Student: Which surface of the target does this nanobody cover? The target is the C-terminal part of a transcriptional regulatory protein from Bacillota.

Target sequence: MTFKEYDLLLFFVHNKEQALSRKIILDGVWGYDYYGDLRTVDTHVKRLRQKLSKMGEQIKTVRGLGYRFEVKK

Starting nanobody: QVQLVESGGGLVQPGGSLRLSCAASGSFIFVFIAGWYRQAPGEQRESVASMTFGRPIEYADSVKGRFTISRDNAKNTVALQMNSLKPEDTAVYYCHAVGLTDGWIGEYWGQGTQVTVSS

Computed backbone of the complex, before any changes:
């Protein structure tokens, strides 16, 4: 797992149960001064899901917006 | 299954001190968030202190300088040292954790311990 993928996971856990737009995720993980493509978020989420296996299912797609991390109880 | 159990609550005079402790009945592979919340009668549950992996410890403004959260890795416990207690600190205090167990990241709460500060 890369440092960026790890930072993304921590961001999701910190913002658990919140529907986060791709822009919010990009800003939070890559910084407000990063002007890259929003699809960078999608690429990293795909990689993170594949590497996390079971935990990857906790990253839910929110169609038309971005992603939500759902914790288990 | 992980269960969180608080201890150390009680009745204390204003200006006094209490130390709360939280123990896990199971094991976390990794803990992302550990902290304390409180809820006074008729009020919403509020964060008091939290330790988030990779970030500075955070305290509610109302407790800064008086409360200290700490972790005892040898005992796998989290503690809240509460000094200079005020009547407005009266509440049920809940231990809170977000951590990795058996392949899932879950959120866990204790049953709560009563803290009463009475003149």
């Amino acid at each position: 797992m890369t440092f960026k993928e790890y930072d993304l996971l921590l961001f999701f856990v910190h913002n658990k149960e919140q529907a986060l737009s791709r822009k919010i995720i990009l800003d939070g993980v890559w910084g407000y001064d990063y002007y890259g493509d929003l699809r960078t978020v999608d690429t990293h989420v795909k990689r993170l899901r594949q590497k996390l296996s079971k935990m990857g299912e906790q990253i839910k797609t929110v169609r038309g917006l971005g992603y939500r991390f759902e914790v288990k109880k | 299954q992980v269960q969180l159990v608080e201890s150390g609550g009680g009745l204390v005079q204003p200006g006094g001190s209490l130390r709360l402790s939280c123990a896990a009945s199971g094991s976390f592979i990794f803990v992302f968030i550990a902290g304390w919340y409180r809820q006074a009668p008729g009020e919403q549950r509020e964060s008091v202190a939290s330790m988030t992996f990779g970030r500075p410890i955070e305290y509610a403004d109302s407790v800064k300088g008086r409360f200290t959260i700490s972790r005892d890795n040898a005992k796998n416990t989290v503690a809240l040292q509460m000094n200079s207690l005020k009547p407005e600190d009266t509440a049920v205090y809940y231990c809170h954790a977000v951590g990795l167990t058996d392949g899932w990241i879950g959120e866990y709460w204790g049953q709560g311990t009563q803290v009463t500060v009475s003149s």

Tutor: It covers a helical face carrying Y6, L10, V13 and H14, the loop residue K16, a second patch from K54 to Q58, and the tail from F69 onward. The binder's CDR1 and CDR2 loops meet the first face, while CDR3 reaches the rest. Numbering runs sequentially along each chain, with no antibody scheme. Every structure and binding verdict here comes from computation, not measurement.

Student: Taking the starting nanobody as the incumbent, the best design so far, what does I105L/G106E do?

Tutor: It is predicted to be severely damaging. In the incumbent's CDR3, I105 rests against the target's M55 and F69, while its backbone hydrogen-bonds to Q58 and to the backbone of K72. G106 only grazes V71 and K72. The variant has no reliable placement, so its contacts are unknown, and either mutation could be responsible.

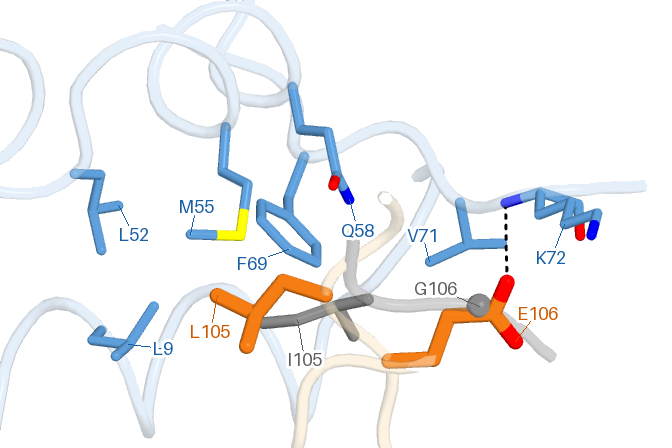
I105L/G106E near the target's M55, F69, V71 and K72, with old side chains gray, new ones orange and target residues blue. Dashes in these pictures mark polar contacts in a single prediction; the description keeps to bonds found in a majority of the models.

Student: What about I105Y/Y108R?

Tutor: That ranks far lower, and the model cannot settle on a complex. The binder's Y108, also in CDR3, has no consistent target contact to lose. Suspicion therefore falls on the bulky tyrosine replacing I105 beside M55 and F69, though this step does not separate the mutations.

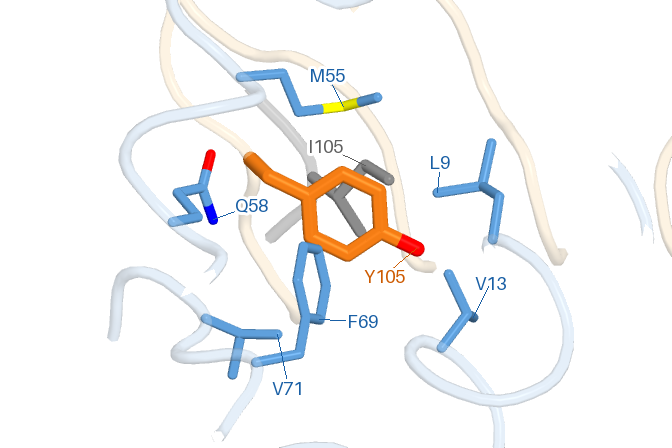
I105Y beside the target's V13, M55, Q58 and F69.

Student: How does F53L fare in CDR2?

Tutor: Predicted binding is essentially unchanged. The binder's F53 lies against the target's Y6 and L10. Leucine keeps L10, gives up Y6 and gains a backbone hydrogen bond to H14. The ring seems dispensable, perhaps because the changes offset each other. The incumbent stays.

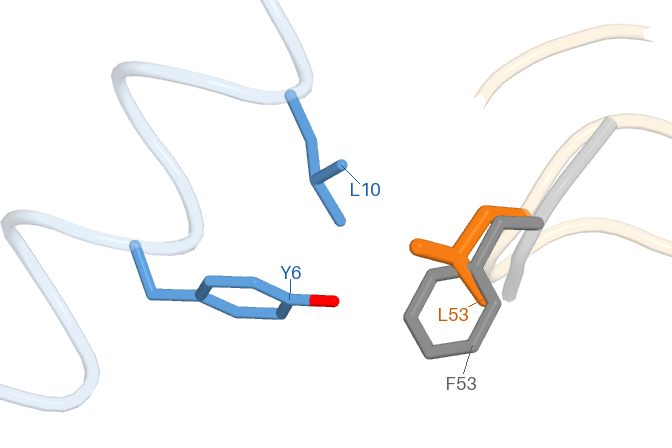
F53L with the target's Y6 and L10.

Student: And I105F alone?

Tutor: The design is far less likely to bind, by the model. Isoleucine's fit against M55 and F69 gives way to an uncertain pose, and this time a single mutation is responsible. Phenylalanine is also hydrophobic, so I infer that the site cares about shape as well as greasiness.

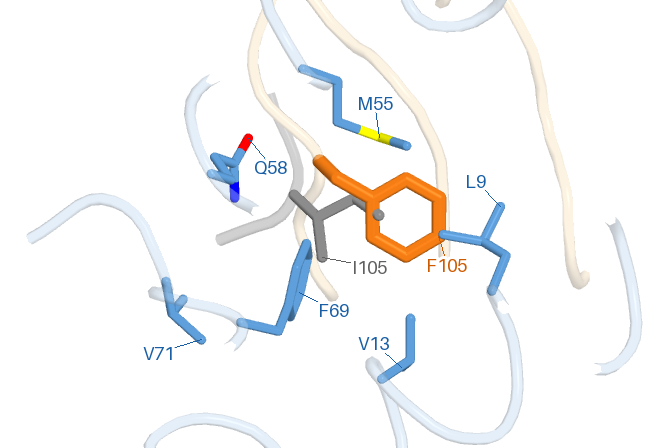
I105F among the target's L9, V13, M55 and F69.

Student: What comes of V98L/G106E?

Tutor: It is inferior by the score. In CDR3, V98 touches the target's K16, and leucine extends that to V13, while E106 merely brushes K72. Elsewhere the binder shifts: F32 trades L10 and V13 for Y6, F53 loses L10, I33 gains H14 and T52 gains L10. The longer leucine may displace F32, but the effect of the glutamate cannot be separated out.

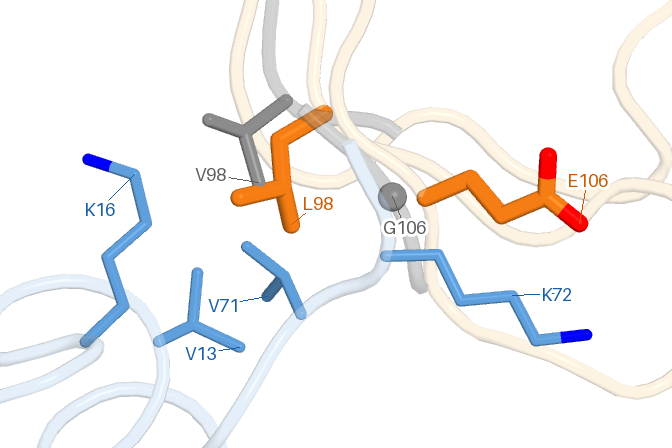
V98L/G106E with the target's V13, K16, V71 and K72.

Student: Where does I105R/Y108N land?

Tutor: Far lower in the ranking, with no dependable pose. Y108 again has no stable contact to give up, whereas arginine puts a long, charged side chain where I105 meets the nonpolar M55 and F69. That mismatch is a plausible cause, though the asparagine may contribute.

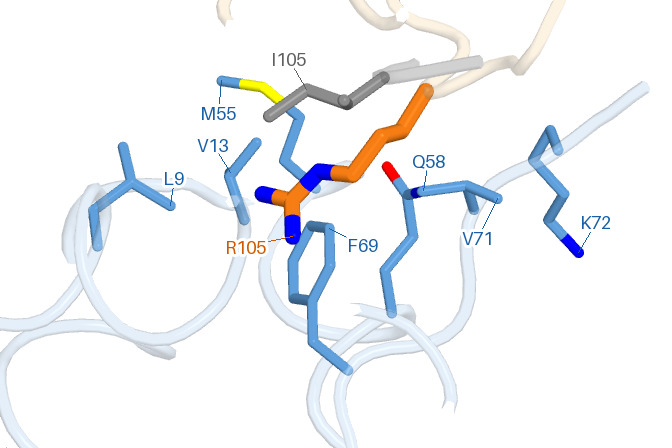
I105R laid onto the earlier design's pose, near the target's M55, Q58 and F69.

Student: What happens with G103Y?

Tutor: It is predicted to be tolerated, with no real gain. This CDR3 glycine skims the target's K54 and M55, and tyrosine leans against K54. There appears to be room for a ring, but the added contact does not unseat the incumbent.

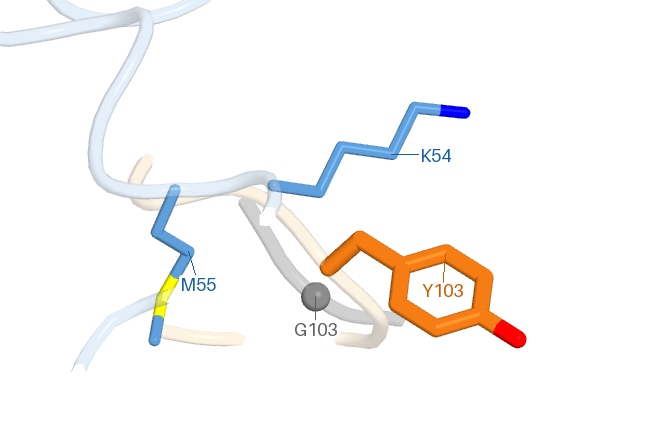
G103Y beside the target's K54 and M55.

Student: And G103D at the same position?

Tutor: Predicted binding is about the same again. Aspartate touches the target's K54 and forms a salt bridge with it. An exposed charge pair often gains little, since both partners give up favorable contact with water. That may apply here, and the incumbent keeps its glycine.

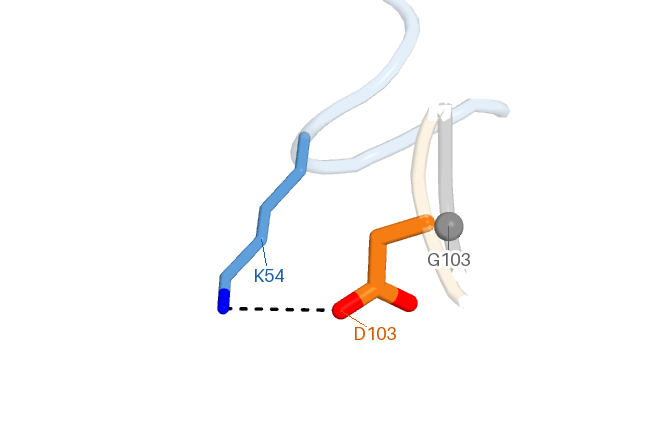
G103D next to the target's K54.

Student: What does the model make of E107Q?

Tutor: Predicted binding is reduced. In CDR3, E107 forms a salt bridge with the target's K16, touches V71 and makes a backbone-to-backbone hydrogen bond with K72. With glutamine, the binder's placement becomes uncertain. The side chains are nearly the same size, so the negative charge probably matters in this lysine-rich area.

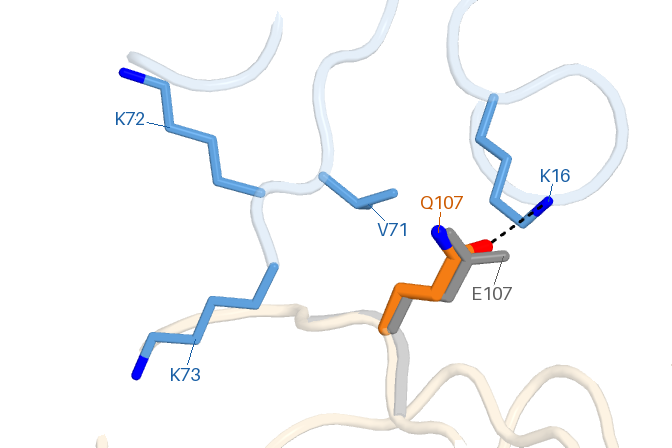
E107Q with the target's K16, V71, K72 and K73.

Student: How about I105W/G106Q?

Tutor: The pair is far inferior by the score and yields no trustworthy complex. Tryptophan is much larger than the isoleucine that sits against M55 and F69, and glutamine adds a side chain near V71 and K72. The result fits a shape requirement at position 105, without clearing the glutamine.

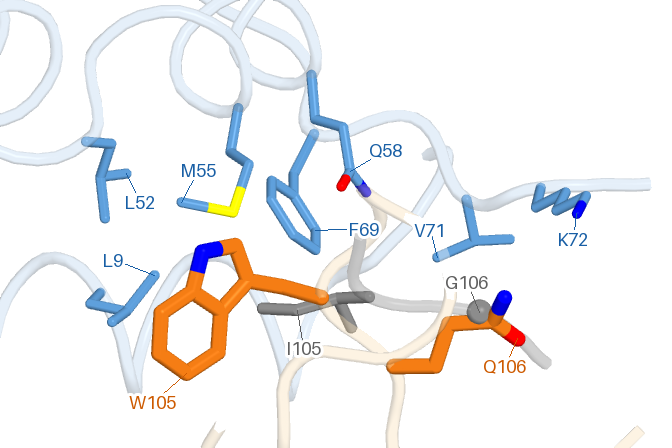
I105W/G106Q near the target's M55, Q58, F69, V71 and K72.

Student: Back in CDR2, what does G54R do?

Tutor: It is predicted to be advantageous, and the variant becomes the incumbent. The binder's G54 has no lasting contact with the target. Arginine forms a salt bridge with D7 and lies against L10. Its charged tip and long hydrocarbon stem plausibly suit a surface where an acid adjoins a nonpolar patch.

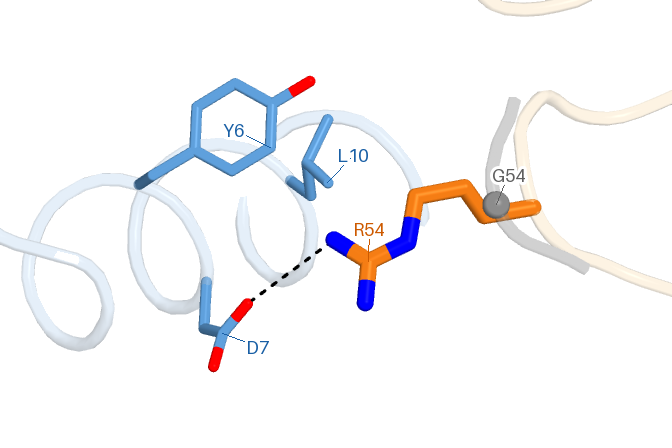
G54R with the target's Y6, D7 and L10.

Student: With R54 in place, what about T52R/F53L?

Tutor: Predicted binding is improved, so both mutations are carried forward. In CDR2, T52 only just reaches the target's H14, whereas arginine rests against it. L53 again keeps L10, drops Y6 and hydrogen-bonds to H14 through its backbone. I33 in CDR1 also gains contact with H14, so fuller coverage of that histidine may explain the gain. F53L was neutral earlier, which points toward R52, but the arginine is never tested alone.

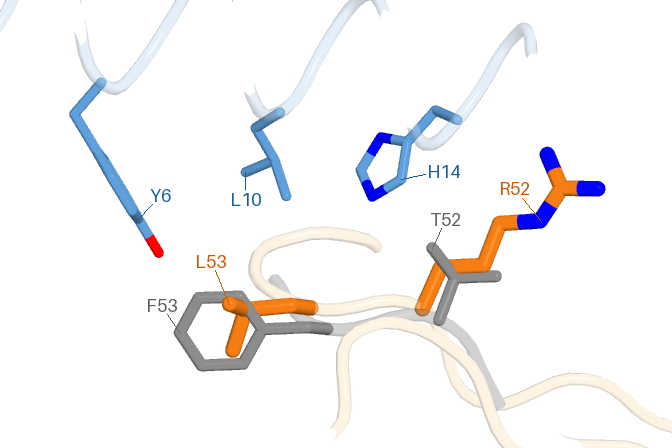
T52R/F53L near the target's Y6, L10 and H14.

Student: What is the verdict on R55H/W104D?

Tutor: It ranks lower than the new incumbent. R55 in CDR2 touches the target's H14, and histidine loses that contact. W104 in CDR3 spreads across K54, E57, Q58 and K72, while aspartate keeps K72 and forms a salt bridge with K54. The backbone hydrogen bonds from L53 to H14 and from D102 to K54 also disappear. The new charge pair seemingly cannot repay these losses, and the blame cannot be divided between the mutations.

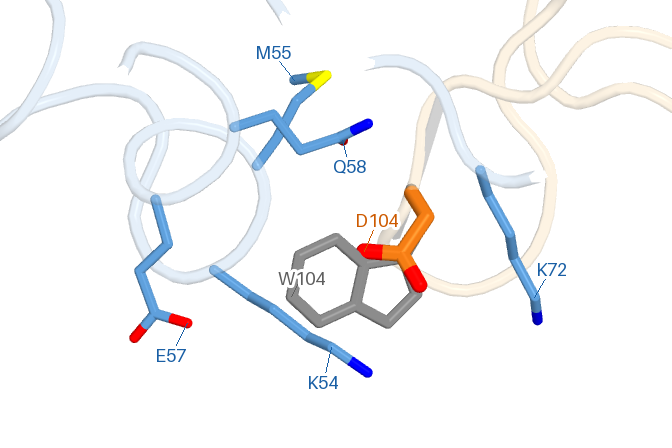
W104D with the target's K54, E57, Q58 and K72.

Student: And I33H, in CDR1?

Tutor: By the model, that design is much less likely to bind. I33 sits against the target's H14, but histidine meets L10 instead. The binder's R52 loses H14, D102 loses its hydrogen bond to K54, and W104 loses E57. Such distant changes suggest that the polar ring shifts the whole binder.

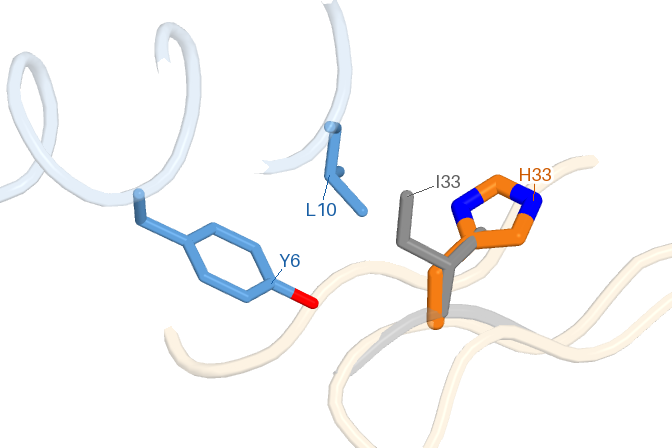
I33H near the target's Y6 and L10, with the old binder laid onto the new pose.

Student: What does D102L do?

Tutor: It is predicted to be damaging. The backbone of D102 in CDR3 hydrogen-bonds to the target's K54, while leucine makes no consistent contact. L53 also loses L10, and W104 loses E57. Leucine has the same backbone atoms, so the effect is probably indirect, with aspartate helping to shape the loop.

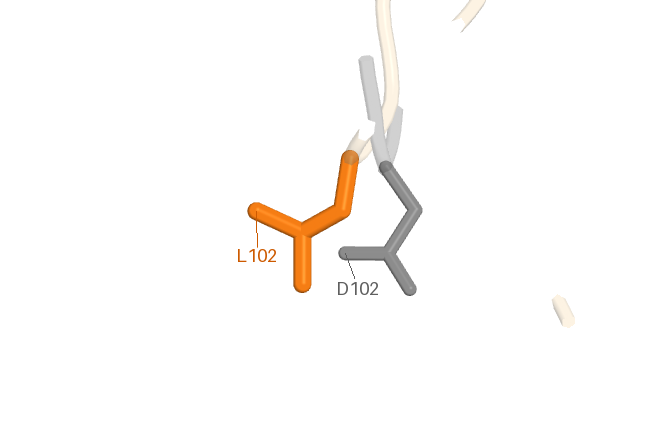
D102L, with no target residue close enough to be drawn.

Student: How does G106Y turn out?

Tutor: It is superior by the score and joins the incumbent. Where glycine hardly reaches the target's V71 and K72, tyrosine lies against K72, although L53 loses contact with L10. A flat ring can cover the hydrocarbon part of a lysine, which may explain the gain. Glutamate and glutamine appear here only alongside other mutations, so their poorer results do not show that glycine is needed.

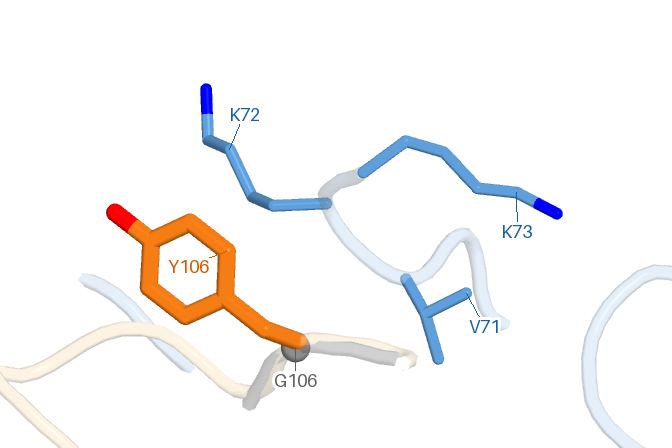
G106Y beside the target's V71, K72 and K73.

Student: What about F32L/I105F on that incumbent?

Tutor: Predicted binding is sharply reduced. In CDR1, F32 touches the target's L10 and V13, and leucine keeps both while adding Y6 and L9. F105 retains the contacts and backbone hydrogen bonds of isoleucine. However, I33, R52 and L53 all lose H14, as L53 hydrogen-bonds to Y6 and R55 gains D7 and L10. Leaving H14 may be the cost. I105F ranks far lower even alone, so F32L cannot be judged, and the local contacts do not explain what is unfavorable about F105.

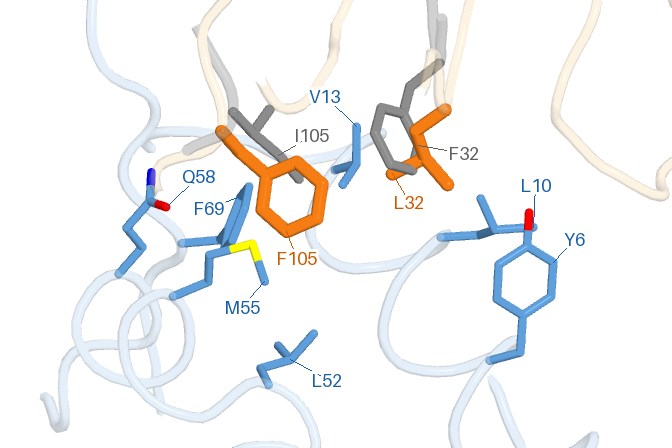
F32L/I105F with the target's Y6, L10, V13, M55 and F69.

Student: And V98K?

Tutor: It ranks far lower. The binder's V98 rests against the target's K16, and with lysine the model finds no convincing arrangement. Repulsion between the lysines is plausible, as is crowding, since the longer leucine also appears in a lower-ranked design.

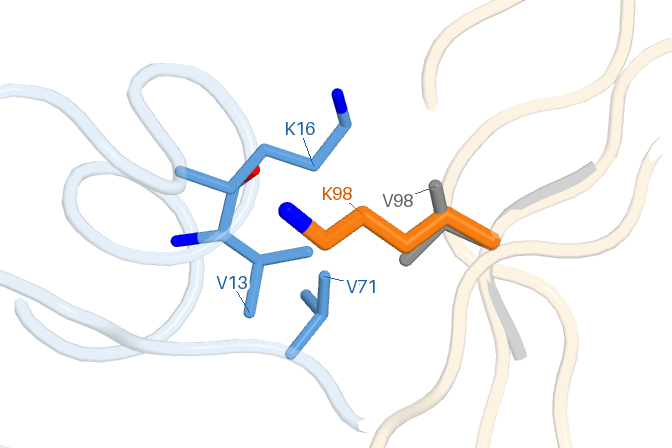
V98K laid onto the earlier design's pose, near the target's V13, K16 and V71.

Student: Which design is best overall?

Tutor: The one carrying T52R/F53L/G54R/G106Y. It ranks far higher than the start, and its predicted interface is confident.

Final nanobody: QVQLVESGGGLVQPGGSLRLSCAASGSFIFVFIAGWYRQAPGEQRESVASMRLRRPIEYADSVKGRFTISRDNAKNTVALQMNSLKPEDTAVYYCHAVGLTDGWIYEYWGQGTQVTVSS

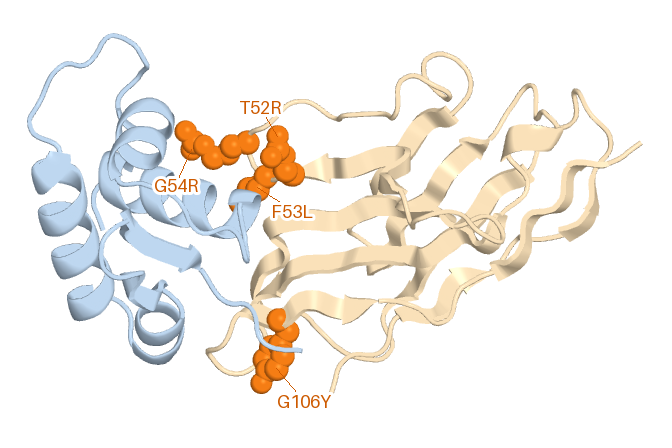
The final complex, with the target pale blue, the binder pale orange and side chains that differ from the start as orange spheres.

Student: So what does this target want from a binder?

Tutor: On the first helix, the predictions favor nonpolar contact with L10 and V13, supplied by the binder's F32, and close coverage of H14 by I33, R52, R55 and the backbone of L53. They also favor arginine at binder position 54. In the final complex it lies against Y6 and L10 without its earlier salt bridge to D7, so its reach may matter as much as its charge.

In CDR3, they favor isoleucine at 105 against the target's M55 and F69, with its backbone bonded to Q58 and K72. Around it, L100 touches M55, W104 spans the neighboring polar residues, Y106 covers K72 and D102 appears to support the loop. Position 107 is best left acidic, finally pairing with both K16 and K73, and position 98 small and nonpolar. Position 103 accepts tyrosine or aspartate without benefit.

The predictions argue against replacing I105, removing the charge at 107, or placing lysine at 98, histidine at 33 or leucine at 102. A new contact or salt bridge is not enough on its own, and the favored designs add contact while keeping the hold on H14 and the target's tail.